# Fitting a minibinder to a Vagococcus NTPase

This site on a Vagococcus NTPase poses a mixed chemical problem. Its strands and loops place greasy side chains among acidic and basic ones, and a binder must cover the former without stranding the latter away from water. The structures described here are computed, and every shift in binding is a prediction, with no measurement behind it.

Target sequence: MKFFLEGPKLIGKSTLIREQLLMTDYRVGGFYVQRLLSENDQVMGFQLRSAESLLLKTSSYEWTEEACFLRRVNGQMVPDLKVFENVGRHLLEQAVNQSFDVILLDEIGGLELQVPDFYRPLLQLLNSSQKIIGVYKSFENYQQLARRQRVKVTAQRREIERLIHGSCLTVDDHLDRTTAKVSDYLNGSI

Starting binder, 65 residues: MTEEQKEKEAEFFRMAEYARENDDPELMEELKRQIKAFNEKYKDAPDKPYIVFDSLTKQVLRVVN

In silico complex, binder last:
């Protein structure tokens, strides 16, 4: 079973999922994204993290430059796709090969789909019997990414959308309804 | 964060700026050591202050969950 949120940036999709996962005693596999901020709270980069680290109180203290897949350099976000070949691939292989209660995929549908060594195990995971919750990059957010980064993953996005069809909720400003649906999914009610 | 943690964080940002402006690799290595000690010292703090140094951009950054 799969359940994905999509919607505008900064509407709180990832926070909502994380808060609901923290109310469970689930062993969580997969990944999430952490922001890296300047002193003035400007977004300077993004790193990929194991979902297990999200739920462990000490897990956020380690920095590995190998997990930073976007860096702001001279005002521009510069990707490092090797992160998906290495860290990302490893996390997806663990999700396929180990027994987790739920797999977190936060966020998919962008830069990572350019990397066959990430994309293939992602498809394998999405075709599995694993319980999956995540965030899927909306078409609107993909268009912005595609223009800025000259990214073309339309075919890959189409295949993912085929696999998650009927399992992707567009989030609006009624977060209470979204929270209830996430909670119901995690509890097995839907 | 406590006031002590905030003051140390501000010091790290200042050290990084100075090291970049002066191209001072020894100060950058010292900064990395101090950041590591800071994160270890406060690893169990309720606010979980977590600071990193990015060697490619030579910047101090805050990690946000």
């Amino acid at each position: 079973m799969k359940f994905f949120l999509e919607g505008p940036k900064l509407i709180g999709k990832s926070t909502l999922i994380r808060e609901q996962l923290l109310m469970t005693d689930y062993r969580v596999g997969g990944f999430y994204v952490q922001r890296l901020l300047s002193e003035n709270d400007q977004v300077m980069g993004f790193q990929l993290r194991s979902a297990e680290s999200l739920l462990l109180k000490t897990s956020s203290y380690e920095w590995t430059e190998e997990a930073c897949f976007l860096r702001r350099v001279n005002g521009q976000m510069v990707p490092d796709l090797k992160v998906f070949e290495n860290v990302g691939r490893h996390l997806l292989e663990q999700a396929v090969n180990q027994s987790f209660d739920v797999i977190l995929l936060d966020e998919i549908g962008g830069l990572e789909l350019q990397v066959p060594d990430f994309y293939r195990p992602l498809l394998q995971l999405l075709n599995s019997s694993q319980k999956i919750i995540g965030v899927y990059k909306s078409f609107e957010n993909y268009q912005q990414l595609a223009r800025r980064q000259r990214v073309k993953v339309t075919a890959q996005r189409r295949e993912i959308e085929r696999l998650i069809h009927g399992s992707c909720l567009t989030v609006d400003d009624h977060l209470d309804r979204t929270t209830a649906k996430v909670s119901d999914y995690l509890n097995g009610s839907i | 964060m406590t006031e002590e943690q905030k003051e140390k964080e501000a010091e790290f940002f200042r050290m990084a700026e100075y090291a970049r402006e002066n191209d001072d690799p020894e100060l950058m290595e010292e900064l990395k050591r101090q950041i590591k000690a800071f994160n270890e010292k406060y690893k169990d703090a309720p606010d979980k202050p977590y600071i990193v140094f990015d060697s490619l951009t030579k910047q101090v950054l805050r990690v946000v969950n």

Each round makes one or more swaps in the template, the best design up to that point.

## The target's Y61 loop and strand edge

Round 1. What follows from A45E and Y50W, both in binder loops?

Result: The modelled interaction gets stronger, and both swaps enter the template. W50 rests against target Y61 as the tyrosine did, while position 45 has no steady contact either way. The larger ring may cover Y61 better, but neither swap is tested alone.

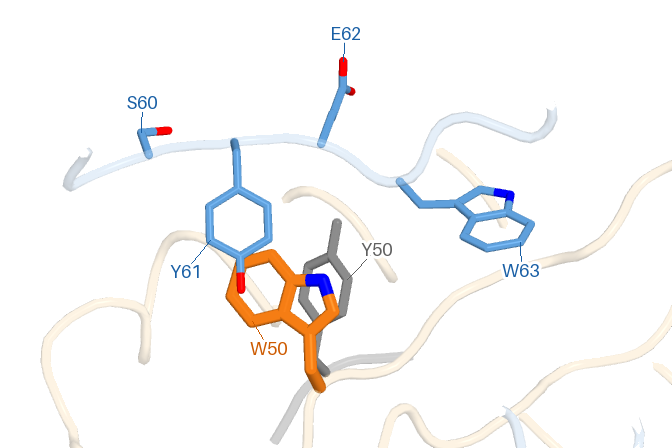
Y50W beside target S60, Y61, E62 and W63, with the old side chain gray, the new one orange and target residues blue. Throughout, dashed lines are the polar contacts of just the one model drawn; some don't hold up in repeat predictions, and the text doesn't count them.

Round 2. How does the binder respond to F13V in its first helix and L61Q in its second strand?

Result: Predicted binding weakens sharply, so the template stands. V13 keeps target E39 but loses S38; Q61 keeps target L36 and M44 but loses L37. Hydrogen bonds from binder F53 and R62 also disappear. A polar amide plausibly suits this greasy patch poorly, though F13V may share the blame.

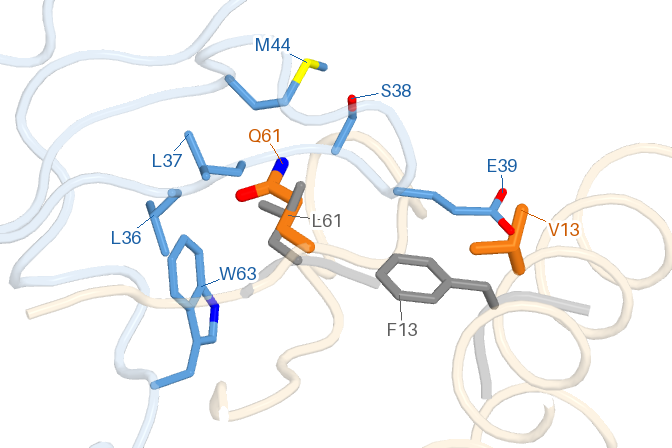
L61Q and F13V with target L36, L37, S38, E39 and M44.

Round 3. What about K43R in a loop, with R62F in the second strand?

Result: The modelled interaction is far weaker, and both are dropped. R43 only grazes target T58. F62 keeps the backbone pairing with target L37 and lies against S38 and E39, but gives up arginine's salt bridge to D41 and hydrogen bond to the S38 backbone. A ring seems a poor substitute beside this acidic loop.

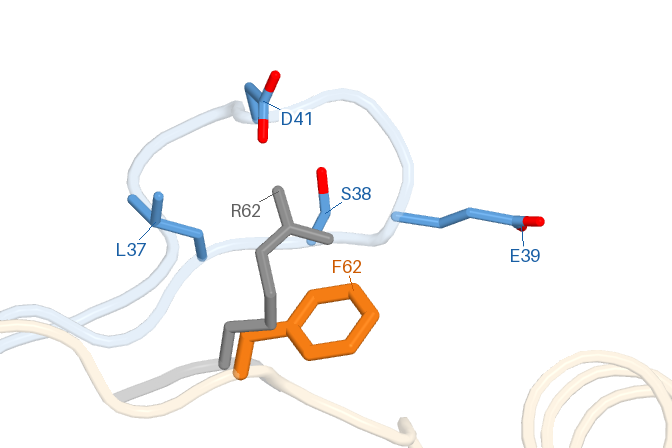
R62F with target L37, S38, E39 and D41.

Round 4. What does R62W do by itself?

Result: It weakens the modelled interaction and is discarded. Again the backbone bond to target L37 survives while the links to D41 and S38 go, and binder F13 also slips off S38. This single swap supports the inference that arginine's charge and hydrogen bonding matter here.

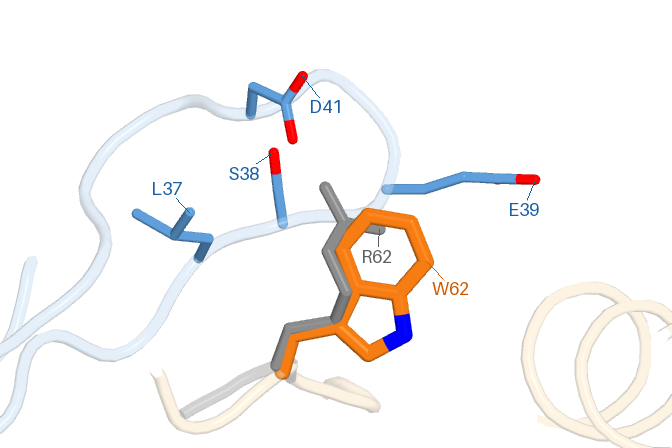
R62W with target L37, S38, E39 and D41.

Round 5. What happens when W50K puts a lysine in the binder's loop?

Result: Predicted binding is about level, and W50 stays. Lysine also leans on target Y61, presumably through its long carbon chain, though binder L61 loses touch with target L37. An aromatic ring appears dispensable at position 50.

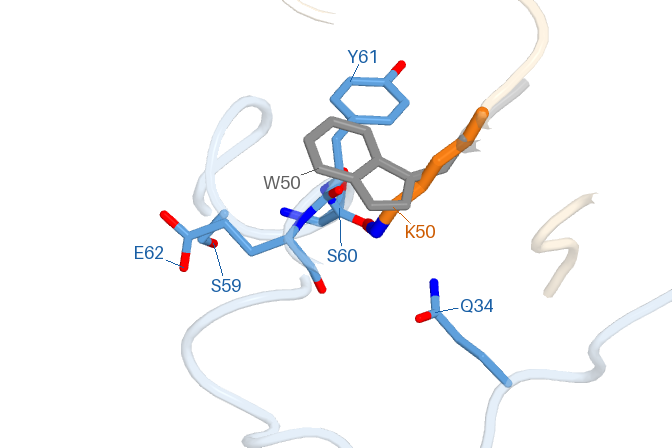
W50K near target Q34, S59, Y61 and E62.

Round 6. How do L61D and V64Y fare together in the second strand?

Result: The modelled interaction becomes much weaker, and the template is retained. In it, L61 lies against target L36, L37 and M44, while V64 pairs with the R35 backbone and touches L37. The variant has no reliable docked position, so its contacts cannot be read. Burying aspartate's charge is a likely cost, but the bulky tyrosine could also interfere.

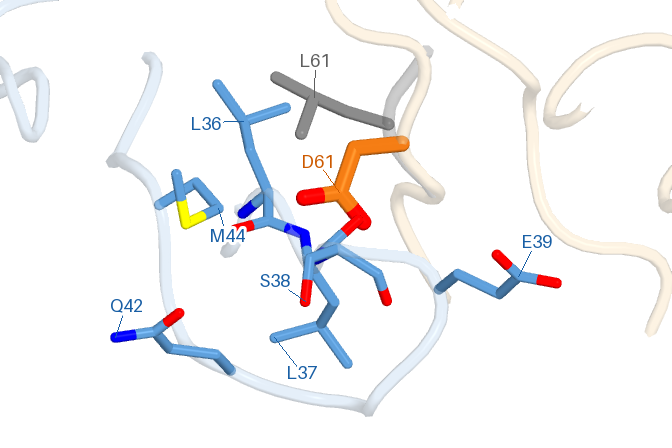
L61D, laid onto the earlier design's pose, near target L36, L37 and M44.

## The binder's helices and the surface near target R49

Round 7. What comes of F13Y in the first helix, W50E in the loop and I51M in the first strand?

Result: The modelled interaction strengthens, and all three are carried forward. E50 trades contact with target Y61 for a salt bridge to R49. Y13 touches target E39 but no longer S38, and position 51 still has no steady partner. The gain comes despite losing binder F53's backbone bond to target W63. The new charge pair is an attractive explanation, although it is not isolated.

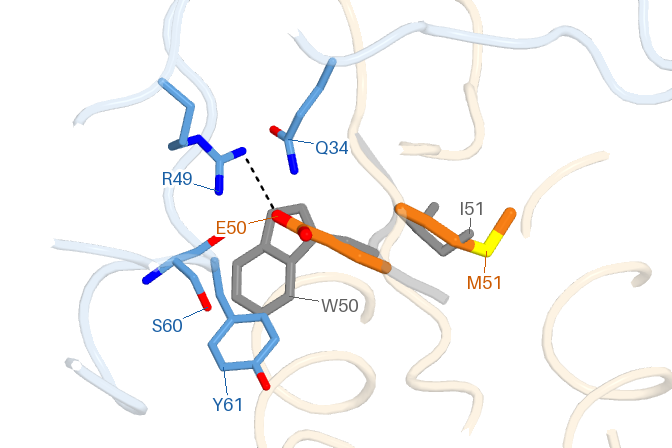
W50E and I51M with target Q34, R49, S60 and Y61.

Round 8. Does Y42F, in the second helix, make a difference?

Result: Predicted binding hardly moves, so Y42 remains. Neither ring has a steady contact with the target, which probably explains why removing the hydroxyl matters so little.

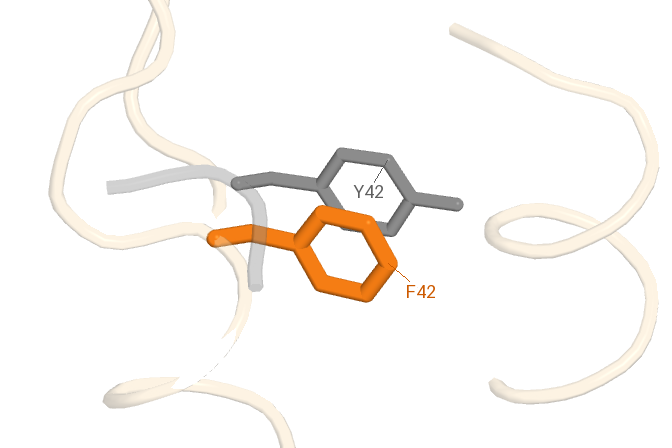
Y42F, with no target residue close enough to draw.

Round 9. And Q5M with E29A, one in each helix?

Result: The modelled interaction is essentially unchanged, and neither is adopted. Both positions lack steady target contacts before and after. A salt bridge appears between binder K36 and target E62, without any evident net benefit.

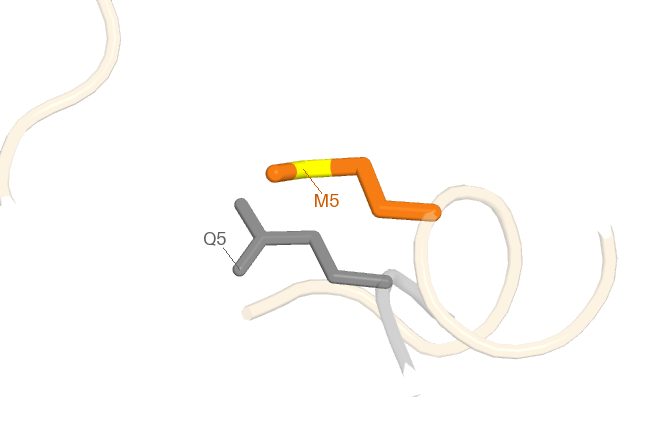
Q5M, with no target residue near enough to show.

Round 10. What is the effect of N39K in the second helix combined with L61Q?

Result: Predicted binding falls steeply, and the pair is rejected. N39 had no steady contact, whereas L61 covered target L36, L37 and M44. The variant cannot be placed on the target with confidence. Its overlap with round 2 casts suspicion on the glutamine, without clearing N39K.

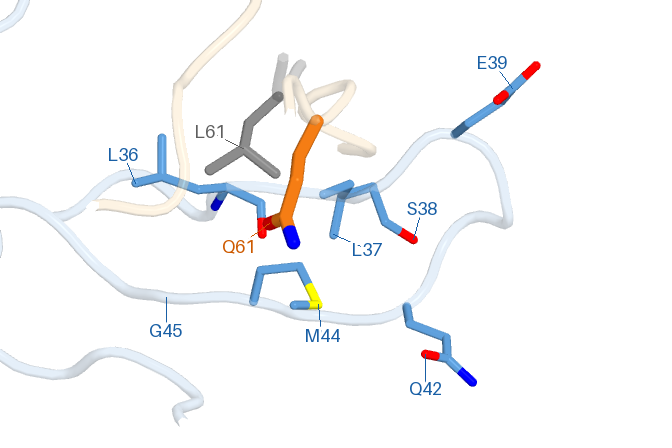
L61Q, overlaid on the earlier design's pose, near target L36, L37 and M44.

Round 11. How does V63H play out in the second strand?

Result: This swap leaves the modelled interaction far weaker, and valine stays. Histidine still contacts target Q34 and L36 and adds a hydrogen bond to R49, while binder F53 regains its bond to target W63. These contacts do not explain the loss. Perhaps compact, strand-favoring valine fits where a larger polar ring is costly to bury.

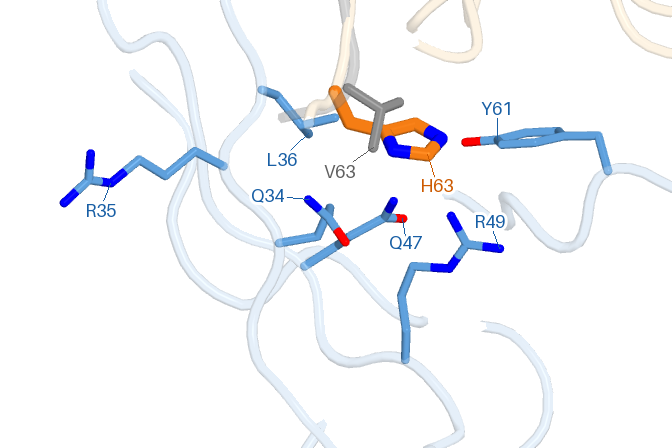
V63H among target Q34, R35, L36, Q47, R49 and Y61.

## The flanks at target E39 and R71

Round 12. What happens with the reversions Y13F and M51I, plus the loop swap L56E?

Result: The modelled interaction weakens, leaving the template as it was. F13 regains target S38, and position 51 remains without a steady contact. L56 sat against target E65 and R71, which glutamate merely brushes. Lost packing or repulsion from E65 could be responsible, as could the reversions.

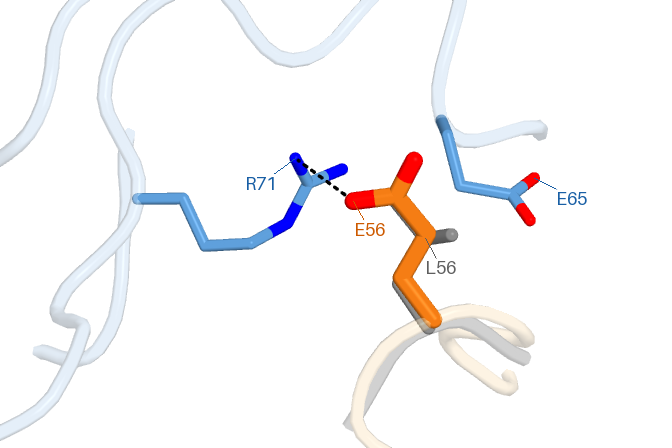
L56E beside target E65 and R71.

Round 13. What does F38Y do in the second helix?

Result: Predicted binding gets stronger, and Y38 joins the template. Neither residue touches the target steadily, so contacts offer no explanation. The added hydroxyl might act indirectly, through the binder's own fold.

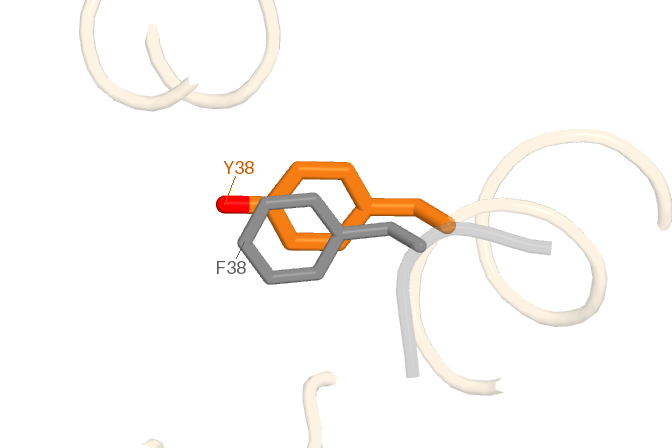
F38Y, with no target residue within drawing range.

Round 14. How do V52W in the first strand and L56S in the next loop turn out?

Result: The modelled interaction is weaker, and neither is kept. V52 rested on target W63; tryptophan instead reaches L36, T64 and E65. S56 still touches target R71, but offers less nonpolar surface than leucine. Either the lost W63 contact or the smaller residue at 56 may account for the decline.

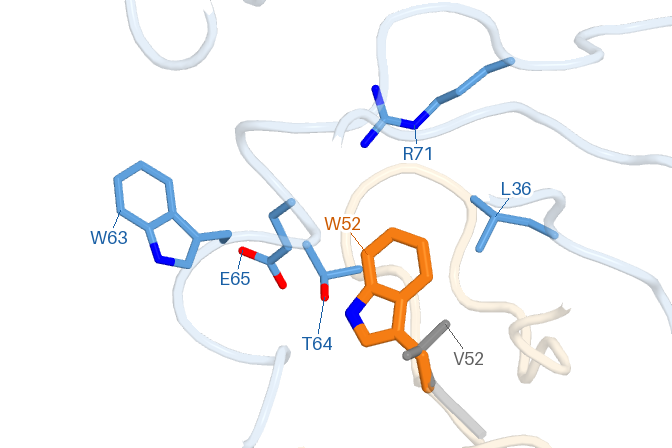
V52W with target L36, W63, T64, E65 and R71.

Round 15. What follows from Y13R in the first helix, S55P in a loop and L61Y in the second strand?

Result: A large drop in predicted binding rules out the set. R13 still touches target E39, and binder Y61 meets L36, L37 and M44 as leucine did. P55 lies against target W63 but loses serine's backbone and side-chain hydrogen bonds to E65. Proline has neither an amide hydrogen nor a hydroxyl to donate, making it a plausible, unproven culprit.

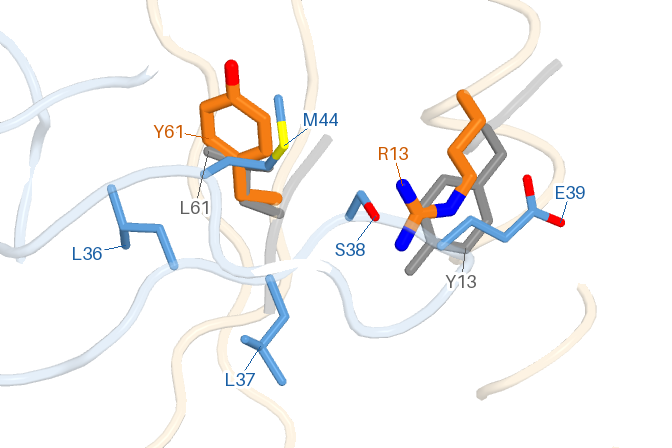
L61Y and Y13R with target L36, L37, S38, E39 and M44.

Round 16. What about Y13F with K32E, in the second helix?

Result: The modelled interaction gets weaker, so both are set aside. F13 adds target S38 to its E39 contact. K32 only skimmed target E65, and glutamate has no steady partner. As in round 12, removing the hydroxyl at 13 accompanies a loss, but reversing a charge near E65 could also contribute.

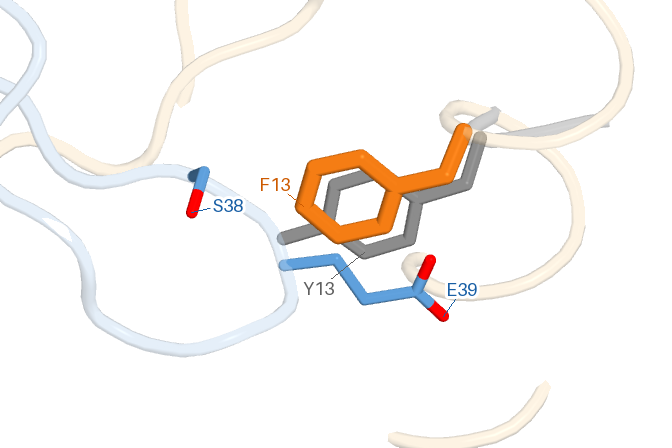
Y13F beside target S38 and E39.

Round 17. How does the binder take two arginines, Y13R and E50R?

Result: Predicted binding is much weaker, and the template holds. R13 touches target E39 without forming a salt bridge. R50 hydrogen-bonds to target S59 and lies on Y61, but the bridge to R49 is gone. Losing that pair may matter, though lysine was tolerated in place of tryptophan here and Y13R also featured in round 15.

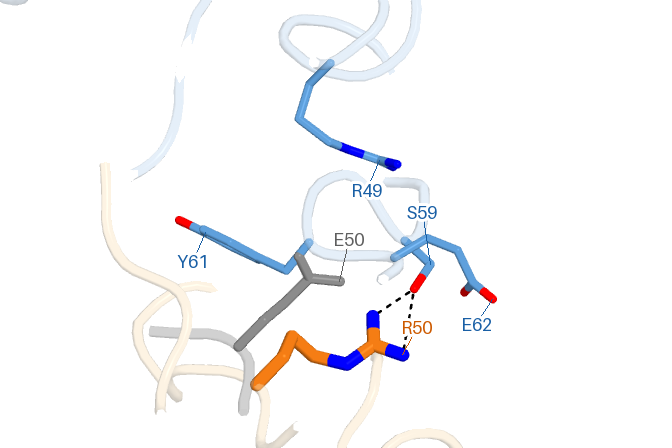
E50R with target R49, S59, Y61 and E62.

Round 18. What does T57F do in the loop between the binder's strands?

Result: It makes the modelled interaction weaker and is not kept. Threonine lightly touched target R71, R72 and V73, whereas phenylalanine presses on R71 and V73. Elsewhere, binder E50 loses target R49 and binder N65 loses target R18. The ring may gain local contact by shifting the whole binder.

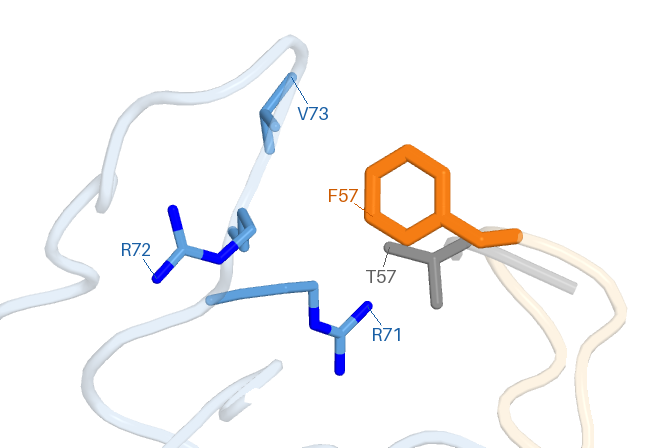
T57F with target R71, R72 and V73.

## What this target wants

The best design comes from round 13 and differs from the start by F13Y, F38Y, A45E, Y50E and I51M. Its predicted binding is far stronger, and its interface is modelled with confidence.

Final sequence: MTEEQKEKEAEFYRMAEYARENDDPELMEELKRQIKAYNEKYKDEPDKPEMVFDSLTKQVLRVVN

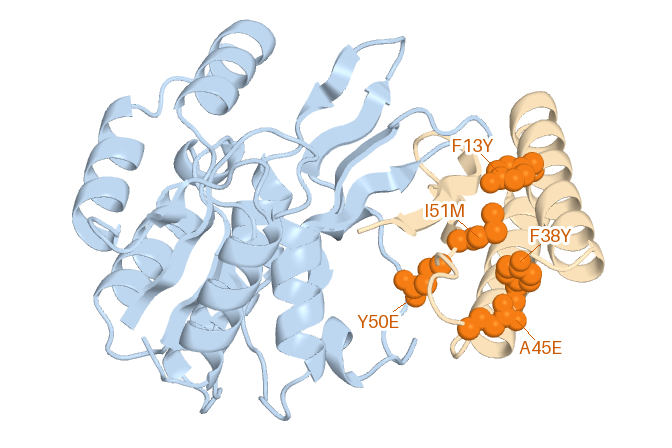
The final complex, with the target pale blue, the binder pale orange and side chains that differ from the start as orange spheres.

The predictions favor a binder strand whose backbone, at positions 62 and 64, pairs with target L37 and R35. Along it they prefer leucine at 61 against target L36, L37 and M44, arginine at 62 for D41 and S38, and compact valine at 63 against Q34 and L36.

Around this strand, the favored design pairs E50 with target R49, D54 with R71 and K36 with E62. It keeps V52 on target W63, S55 hydrogen-bonded to E65 and L56 on R71. Tyrosine is favored at 38 for reasons the contacts do not reveal, and more tentatively at 13, beside target E39.

The clearest things to avoid are aromatic rings at binder position 62, histidine at 63 and phenylalanine at 57. Evidence from combined swaps also argues against polar or bulky residues at 61, proline at 55 and arginine at 13. A new contact does not by itself improve predicted binding, especially when it displaces an existing one.